The target is Blue (type 1) copper domain-containing protein, from Bacteroidota.

Target sequence (residues cited without a prefix): MVVEETPAVEEVVMDETPVTEIIKLEEVEGAFTTTELNLKPGTYSFEVTNNGIDHEVAFVLAPNKEDIQESDFIADAMLTKTIKDGETASSKVPVTLEKGEYVYFCPLNNTPKYKLIVE

Starting antibody Fv (heavy chain H: and light chain L:, each numbered sequentially): VH: QVQLVQSGAEVKKPGASVKVSCKASGYTFTSGSMHWVRQAPGQGLEWMGRILLKSGATKYAPRLQDRVTMTRDTSTSTVYMELSSLRSEDTAVYYCARLVSEPDAYWGQGTTVTVSS VL: DVVMTQSPLSLPVTLGQPASISCKSSQSLQRFMAHDALNWFQQRPGQSPRRLIYEATSRASGVPDRFSGSGSGTDFTLKISRVEAEDVGVYYCMQNVQDPKTFGQGTRLEIK

Predicted complex (target, then binder):
Amino acid sequence: MVVEETPAVEEVVMDETPVTEIIKLEEVEGAFTTTELNLKPGTYSFEVTNNGIDHEVAFVLAPNKEDIQESDFIADAMLTKTIKDGETASSKVPVTLEKGEYVYFCPLNNTPKYKLIVE
Amino acid sequence: QVQLVQSGAEVKKPGASVKVSCKASGYTFTSGSMHWVRQAPGQGLEWMGRILLKSGATKYAPRLQDRVTMTRDTSTSTVYMELSSLRSEDTAVYYCARLVSEPDAYWGQGTTVTVSS
Amino acid sequence: DVVMTQSPLSLPVTLGQPASISCKSSQSLQRFMAHDALNWFQQRPGQSPRRLIYEATSRASGVPDRFSGSGSGTDFTLKISRVEAEDVGVYYCMQNVQDPKTFGQGTRLEIK
């Protein structure tokens, strides 16, 4: 988290409210339709749609490391609910991402782990 | 109000193929999935596969994957299941089903396929 | 594949008495924060199956409240509080946690 460089200065820029960027993702059978994300450090909301999968799906964001455990999951990025066919849900709270590499995937849909690069 | 109407009974010889149709009405056809389930005489239910109606993507039971093909025609709201290289053990009633839709599932009336020499 | 095991396979019941059918899965049907992906189907003699219960405990439309589903994870139960003559048939559990979808062997309910 890059607290010392930006938040206070940006609030001094008067009348600007922090903007949460919405990342829209879609799951199809066994995959996300977006296969890589390249972002700047910032605050994001993940909005995920289940497009035609006949069971509930979810969304996991984690640091890009070997042997990712559930304790590594970024809790803020978890959706407010699992999503059924045709449904859309968003991450519980805005997700602040720092420089680094992450992966996103859905364990309920057996997707690959896709890179999310913050630089 | 949702109806699934299947094609009629078929009698086939070993080695032939069969193509069963399932015409849907009473809902938006391109949502969700259509499944095929078969039932041999006196036996339980065996899942054969499904097709996602929006994309046309399929998944088949591993035991049948080399012999089964499922397609859909959105213009006629119809799903097809084709099973090739038929054997006597393929004798069964074949159902199309909105198997996993919620709150209600819907099943076709069944199509009897008899494979005999 | 997820193996679904039902018991009993044959269930003679006296009219008006309760009936209970067990279904066990080889792995959890509740994953992450999803509902338990367990369905119960009824197949009356000579008819197509119909769904009684989805998500382990939710009754489908038009299903009488004498049918109830319970359980979680790997152990599930269908109960009929008072069996009626129209309940004769075969009952199947089915998992919807992953493909291939798999059914239990079926439980044949008969009036004795």
């Amino acid at each position: 988290m890059v607290v010392e460089e930006t938040p206070a200065v940006e609030e001094v820029v008067m009348d600007e409210t922090p903007v949460t960027e919405i990342i829209k993702l879609e799951e199809v059978e066994g995959a996300f339709t977006t296969t890589e994300l390249n972002l700047k450090p910032g605050t994001y909301s993940f909005e995920v749609t289940n497009n035609g999968i006949d069971h509930e799906v979810a969304f996991v964001l984690a640091p890009n490391k070997e042997d990712i455990q559930e304790s590594d999951f970024i809790a803020d990025a978890m959706l407010t609910k699992t999503i059924k066919d045709g449904e859309t849900a968003s991450s519980k709270v805005p997700v602040t991402l720092e420089k680094g590499e992450y992966v996103y995937f859905c364990p309920l849909n057996n997707t690959p782990k896709y890179k999310l690069i913050v630089e | 109000q949702v109806q699934l109407v299947q094609s009629g009974a078929e009698v086939k010889k070993p080695g032939a193929s069969v193509k069963v149709s399932c015409k849907a009405s009473g809902y938006t056809f391109t949502s969700g999935s259509m499944h095929w389930v078969r039932q041999a005489p006196g036996q339980g239910l065996e899942w054969m596969g499904r097709i996602l109606l929006k994309s046309g993507a399929t998944k088949y039971a591993p035991r049948l994957q080399d012999r089964v093909t499922m397609t859909r025609d959105t213009s006629t709201s119809t799903v097809y299941m084709e099973l090739s290289s038929l054997r006597s053990e393929d004798t069964a009633v074949y159902y199309c089903a909105r198997l996993v839709s919620e709150p209600d599932a819907y099943w076709g009336q069944g199509t009897t396929v008899t494979v005999s020499s | 594949d997820v193996v679904m095991t039902q018991s009993p396979l044959s269930l003679p019941v006296t009219l008006g008495q309760p009936a209970s059918i067990s279904c066990k899965s080889s792995q959890s049907l509740q994953r992450f924060m999803a509902h338990d992906a367990l369905n119960w189907f009824q197949q009356r003699p000579g008819q197509s199956p119909r769904r009684l219960i989805y998500e382990a405990t939710s009754r489908a439309s038009g299903v009488p409240d004498r049918f109830s589903g319970s359980g979680s994870g790997t152990d599930f139960t269908l109960k009929i509080s008072r069996v009626e003559a129209e309940d004769v048939g075969v009952y199947y559990c089915m998992q919807n946690v992953q493909d291939p979808k798999t059914f239990g062997q079926g439980t044949r309910l008969e009036i004795k």

All structures and binding outcomes here are computed predictions, and none has been measured.

## Variant 1: L:V97S

What does L:V97S in CDR-L3 do to the starting template?

It is predicted to be neutral and is not kept. Neither side chain steadily contacts the target, which may explain the tolerance, although a few CDR-L1 contacts lapse.

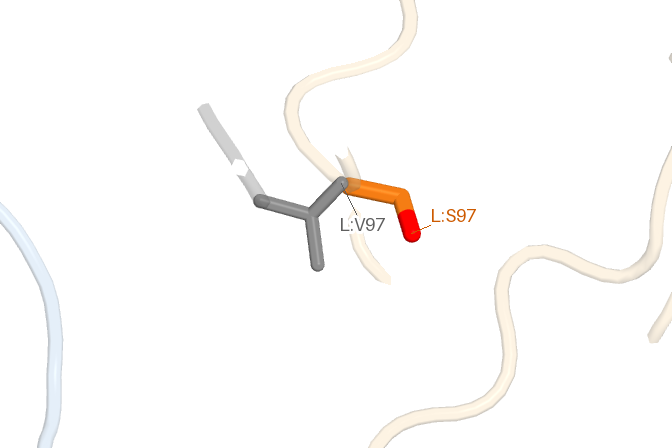
L:V97S, with the old side chain gray and the new one orange; target residues, blue in the close-ups, are too distant to appear here. Only one of the repeated predictions is pictured each time, with dashes for its possible hydrogen bonds; the description keeps to bonds found in a majority of the models.

## Variant 2: H:L52N

How does H:L52N in CDR-H2 compare?

It ranks higher and becomes the template. H:Leu52 rests against Glu29 and Gly52, whereas H:Asn52 hydrogen-bonds to the Gly52 backbone. H:Ser33 also trades packing for a backbone hydrogen bond with Asp54. A small amide plausibly suits the accessible backbone of a glycine.

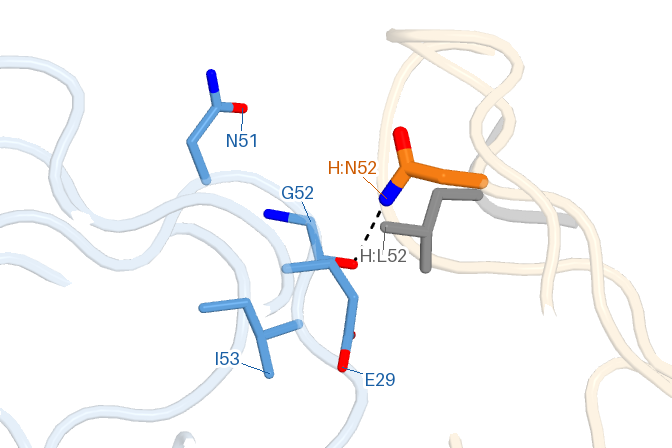
H:L52N beside Glu29, Asn51, Gly52 and Ile53.

## Variant 3: H:V100T

Does H:V100T in CDR-H3 matter?

It ranks about level with the template, so valine stays. H:Val100 packs against Asp54, which the similarly shaped but more polar threonine only grazes. Loosening this contact appears to cost little.

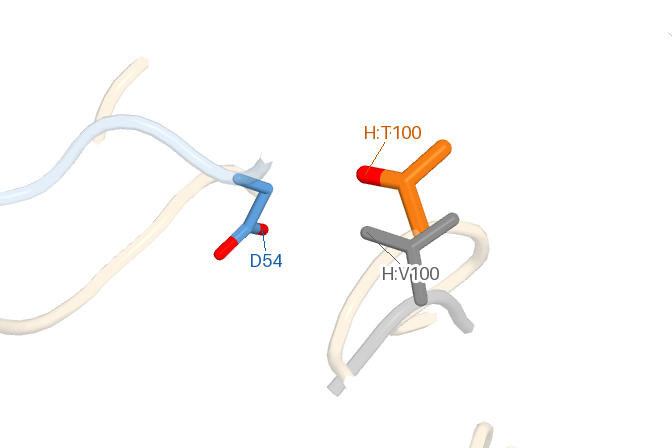
H:V100T beside Asp54.

## Variant 4: H:S55Q and L:N96S

What follows from pairing H:S55Q in CDR-H2 with L:N96S in CDR-L3?

The variant is predicted to bind more tightly, and both changes enter the template. H:Ser55 has no stable contact, but the longer glutamine reaches Val28 and Glu29 and hydrogen-bonds to the Glu29 backbone. L:Ser96 gives up the asparagine's faint contacts with Asp54 and His55. The glutamine's reach could explain the gain, but neither change is tested alone.

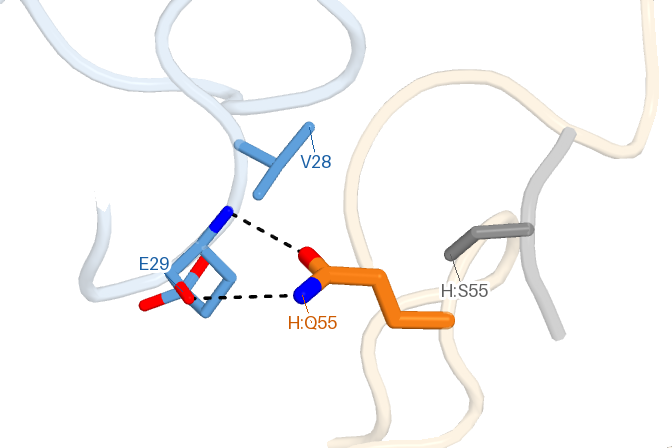
H:S55Q beside Val28 and Glu29.

## Variant 5: H:R50H and H:Q55R

What if CDR-H2 takes both H:R50H and H:Q55R?

The predicted loss is large, and both are dropped. In the template, H:Arg50 forms a salt bridge with Glu29 while H:Gln55 bonds to that residue's backbone. Histidine, shorter and mostly uncharged, would probably lose the bridge. However, the variant cannot be placed reliably on the target, and either change could be responsible.

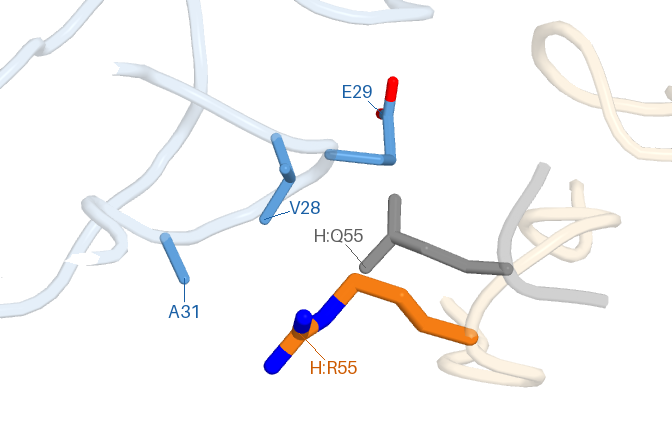
H:Q55R with Val28, Glu29 and Ala31.

## Variant 6: H:E102R and L:H35V

How do H:E102R in CDR-H3 and L:H35V in CDR-L1 fare together?

They score far below the template, which stands. H:Glu102 ordinarily pairs with Lys84, and L:His35 hydrogen-bonds to Glu56. Arginine would bring like charges together, and valine's side chain cannot hydrogen-bond. Either might hurt, but there is no dependable model of this complex to check.

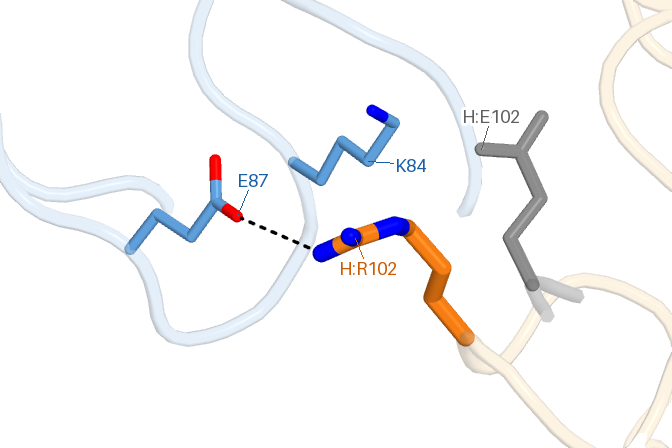
H:E102R with Lys84 and Glu87.

## Variant 7: L:M33W and L:A34R

What comes of placing larger residues in CDR-L1 with L:M33W and L:A34R?

The pair is predicted to be deleterious and is set aside. L:Met33 lies against Lys81 and L:Ala34 against Glu56. The tryptophan instead covers Val60, Phe73, Met78, Pro107 and Leu108 and hydrogen-bonds to Glu70, while the arginine bonds to the Leu108 backbone.

Yet the antibody shifts, and despite further new contacts it loses H:Gln55's hold on Glu29 and H:Ser33's backbone bond to Asp54. The added contacts apparently do not repay that displacement.

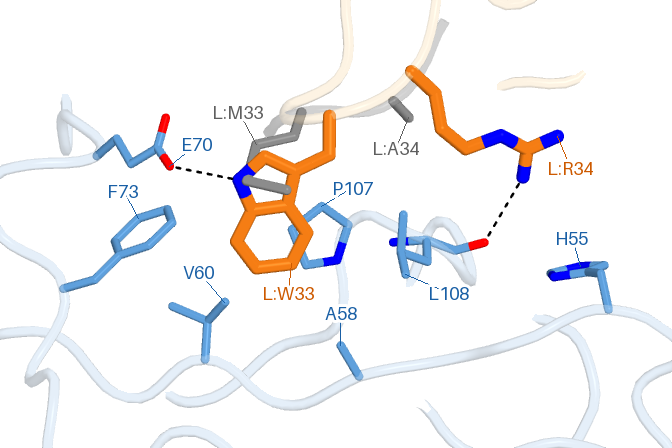
L:M33W and L:A34R near Val60, Glu70, Phe73, Pro107 and Leu108, with the old binder laid onto the new pose.

## Variant 8: L:K101Y

Where does L:K101Y in CDR-L3 rank?

It scores above the template and replaces it. The lysine has no lasting target contact, and the tyrosine only brushes His55. Elsewhere, H:His35 gains a hydrogen bond to Asp54 and H:Ala57 settles against Glu29. The benefit may therefore be indirect, through the seating of the heavy chain.

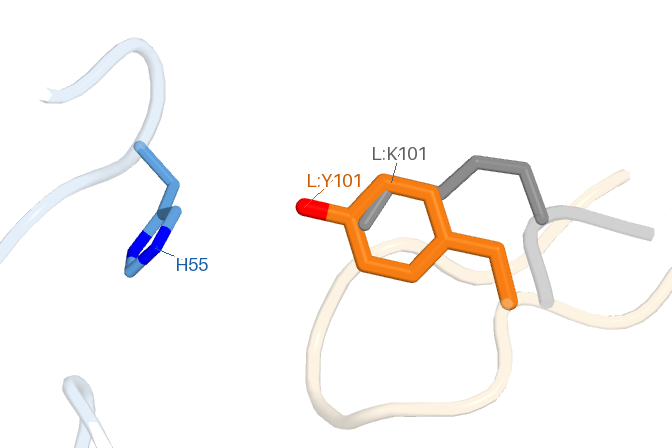
L:K101Y beside His55.

## Variant 9: L:H35N

What is the effect of L:H35N in CDR-L1?

The variant is predicted to bind more weakly, so histidine stays. L:His35 packs against Glu56 and hydrogen-bonds to it through both backbone and side chain, whereas asparagine keeps no steady contact. L:Arg31 picks up a salt bridge to Glu56, but H:His35 and H:Val100 lose their contacts with Asp54. The smaller amide seems unable to stand in for the ring.

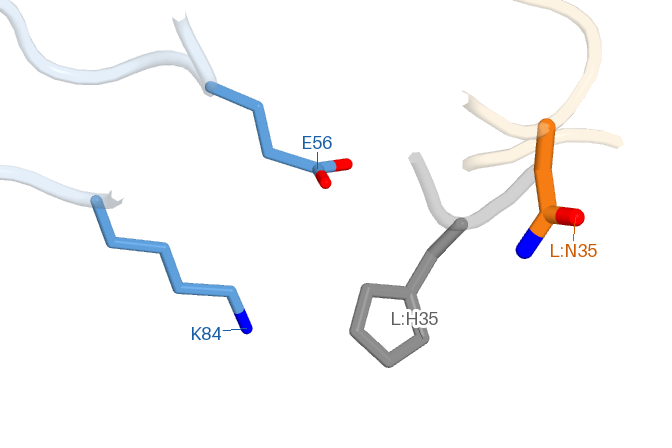
L:H35N with Glu56 and Lys84.

## Variant 10: H:K54D

What happens when H:K54D reverses a charge in CDR-H2?

It ranks lower and is not kept. H:Lys54 lies along Asn51 and hydrogen-bonds to it, while aspartate does neither. It may be too short, and its charge may be unwelcome on this acidic target.

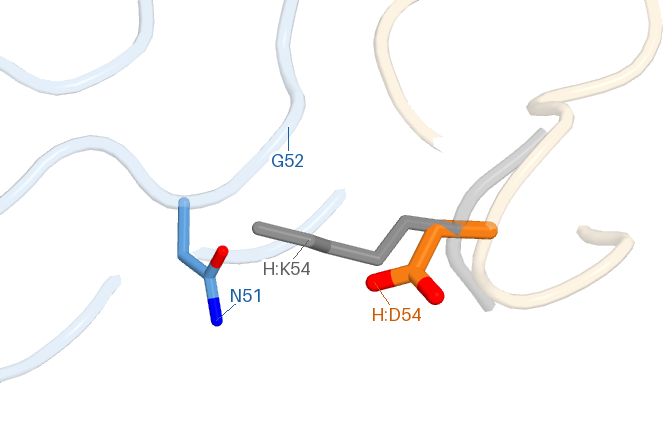
H:K54D with Asn51 and Gly52.

## Variant 11: H:K54L

And how does H:K54L fare at the same position?

It is predicted to be neutral, leaving the template unchanged. Leucine loses the hydrogen bond to Asn51 but preserves the packing. Read alongside aspartate, this suggests that the bond and positive charge are dispensable, while packing or avoiding a negative charge matters.

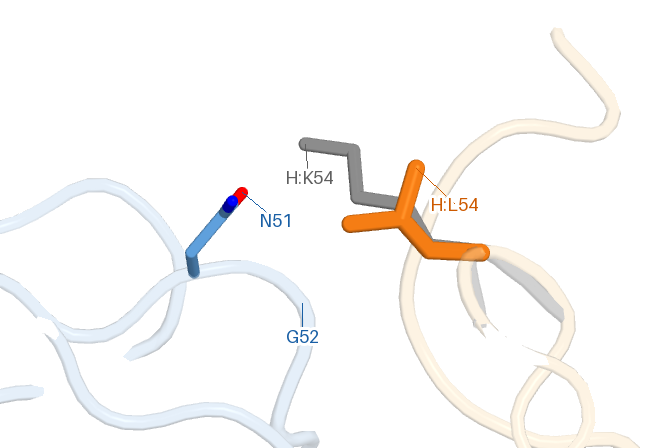
H:K54L with Asn51 and Gly52.

## Variant 12: L:H35K

What does a positive charge in CDR-L1, from L:H35K, do?

The result is a predicted loss, and the change is dropped. Lysine keeps the backbone hydrogen bond to Glu56 but lacks histidine's side-chain bond and packing, and no salt bridge appears. As with asparagine, H:His35 also loses its bond to Asp54. Shape seems to count for more here than opposite charge.

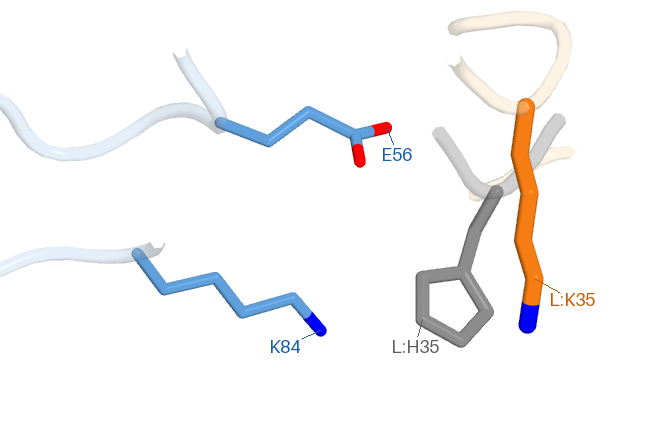
L:H35K with Glu56 and Lys84.

## Variant 13: L:A34Y

How does the design respond to L:A34Y in CDR-L1?

It ranks far lower, so alanine remains. L:Ala34 sits against Glu56, whereas tyrosine meets Thr82 in a shifted complex. L:His35 loses its backbone bond to Glu56, and H:Ala57 leaves Glu29. The antibody also moves in the variant with arginine here, suggesting there is little room for bulk.

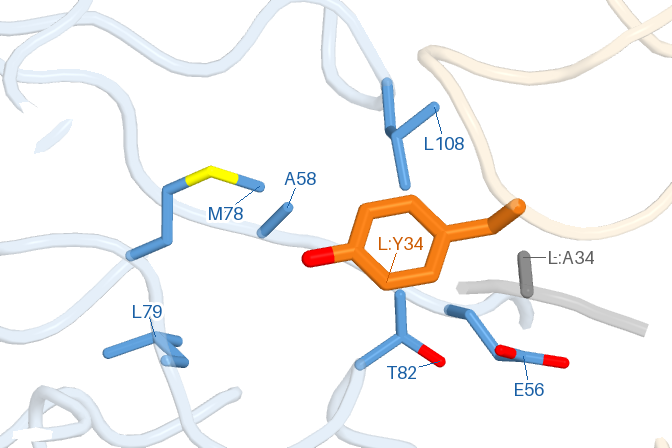
L:A34Y among Glu56, Ala58, Met78, Leu79, Thr82 and Leu108.

## Variant 14: H:Q55L and L:Y101R

What results from combining H:Q55L in CDR-H2 with L:Y101R in CDR-L3?

The variant is predicted to bind far more weakly and is discarded. In this template, H:Gln55 touches Val28 and L:Tyr101 skims His55. The replacements yield no trustworthy arrangement of the complex. Those modest contacts do not explain so large a loss, and neither change can be singled out.

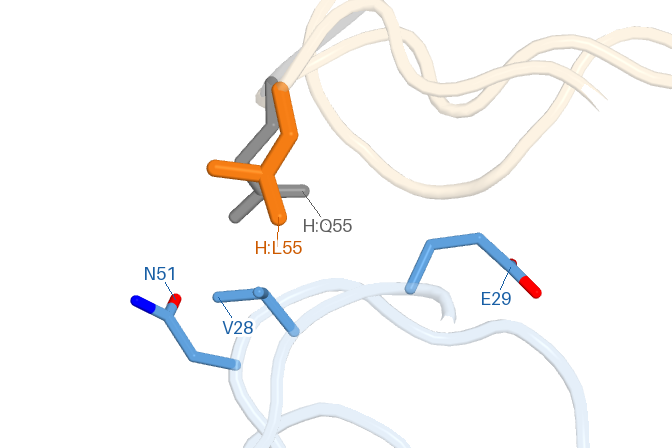
H:Q55L near Val28, Glu29 and Asn51, with the variant laid onto the template's pose.

## What the predictions favor

The best design overall carries H:L52N, H:S55Q, L:N96S and L:K101Y. It ranks far above the start, with a confidently predicted interface.

Its sequence: VH: QVQLVQSGAEVKKPGASVKVSCKASGYTFTSGSMHWVRQAPGQGLEWMGRINLKQGATKYAPRLQDRVTMTRDTSTSTVYMELSSLRSEDTAVYYCARLVSEPDAYWGQGTTVTVSS VL: DVVMTQSPLSLPVTLGQPASISCKSSQSLQRFMAHDALNWFQQRPGQSPRRLIYEATSRASGVPDRFSGSGSGTDFTLKISRVEAEDVGVYYCMQSVQDPYTFGQGTRLEIK

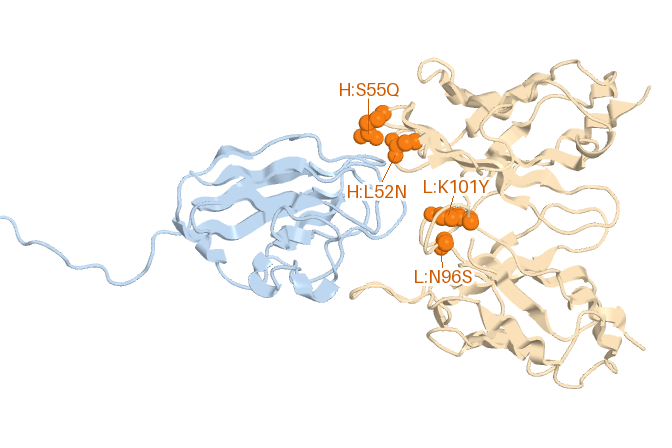
The final complex, with the target pale blue, the binder pale orange and side chains that differ from the start as orange spheres.

The predictions favor polar partners for the target's charged residues: H:Arg50 for Glu29, H:Ser33 and H:His35 for Asp54, L:His35 for Glu56, and H:Glu102 and L:Glu55 for Lys84. Aromatic L:Phe32 covers the hydrophobic patch of Val60, Phe73, Pro107 and Leu108. Of these positions, only L:His35 is varied alone, and it outranks asparagine and lysine.

Around them, the models prefer a small amide at H:52 for the Gly52 backbone, lysine or leucine at H:54 to pack against Asn51, and tyrosine at L:101. H:Gln55 and L:Ser96 are favored as a pair, while L:97 and H:100 tolerate small polar replacements.

They disfavor bulk at L:34, aspartate at H:54, and the paired changes that replace H:Arg50 or H:Glu102. Extra contacts appear to be a poor trade when they displace the antibody from its hydrogen bonds to Glu29, Asp54 or Glu56.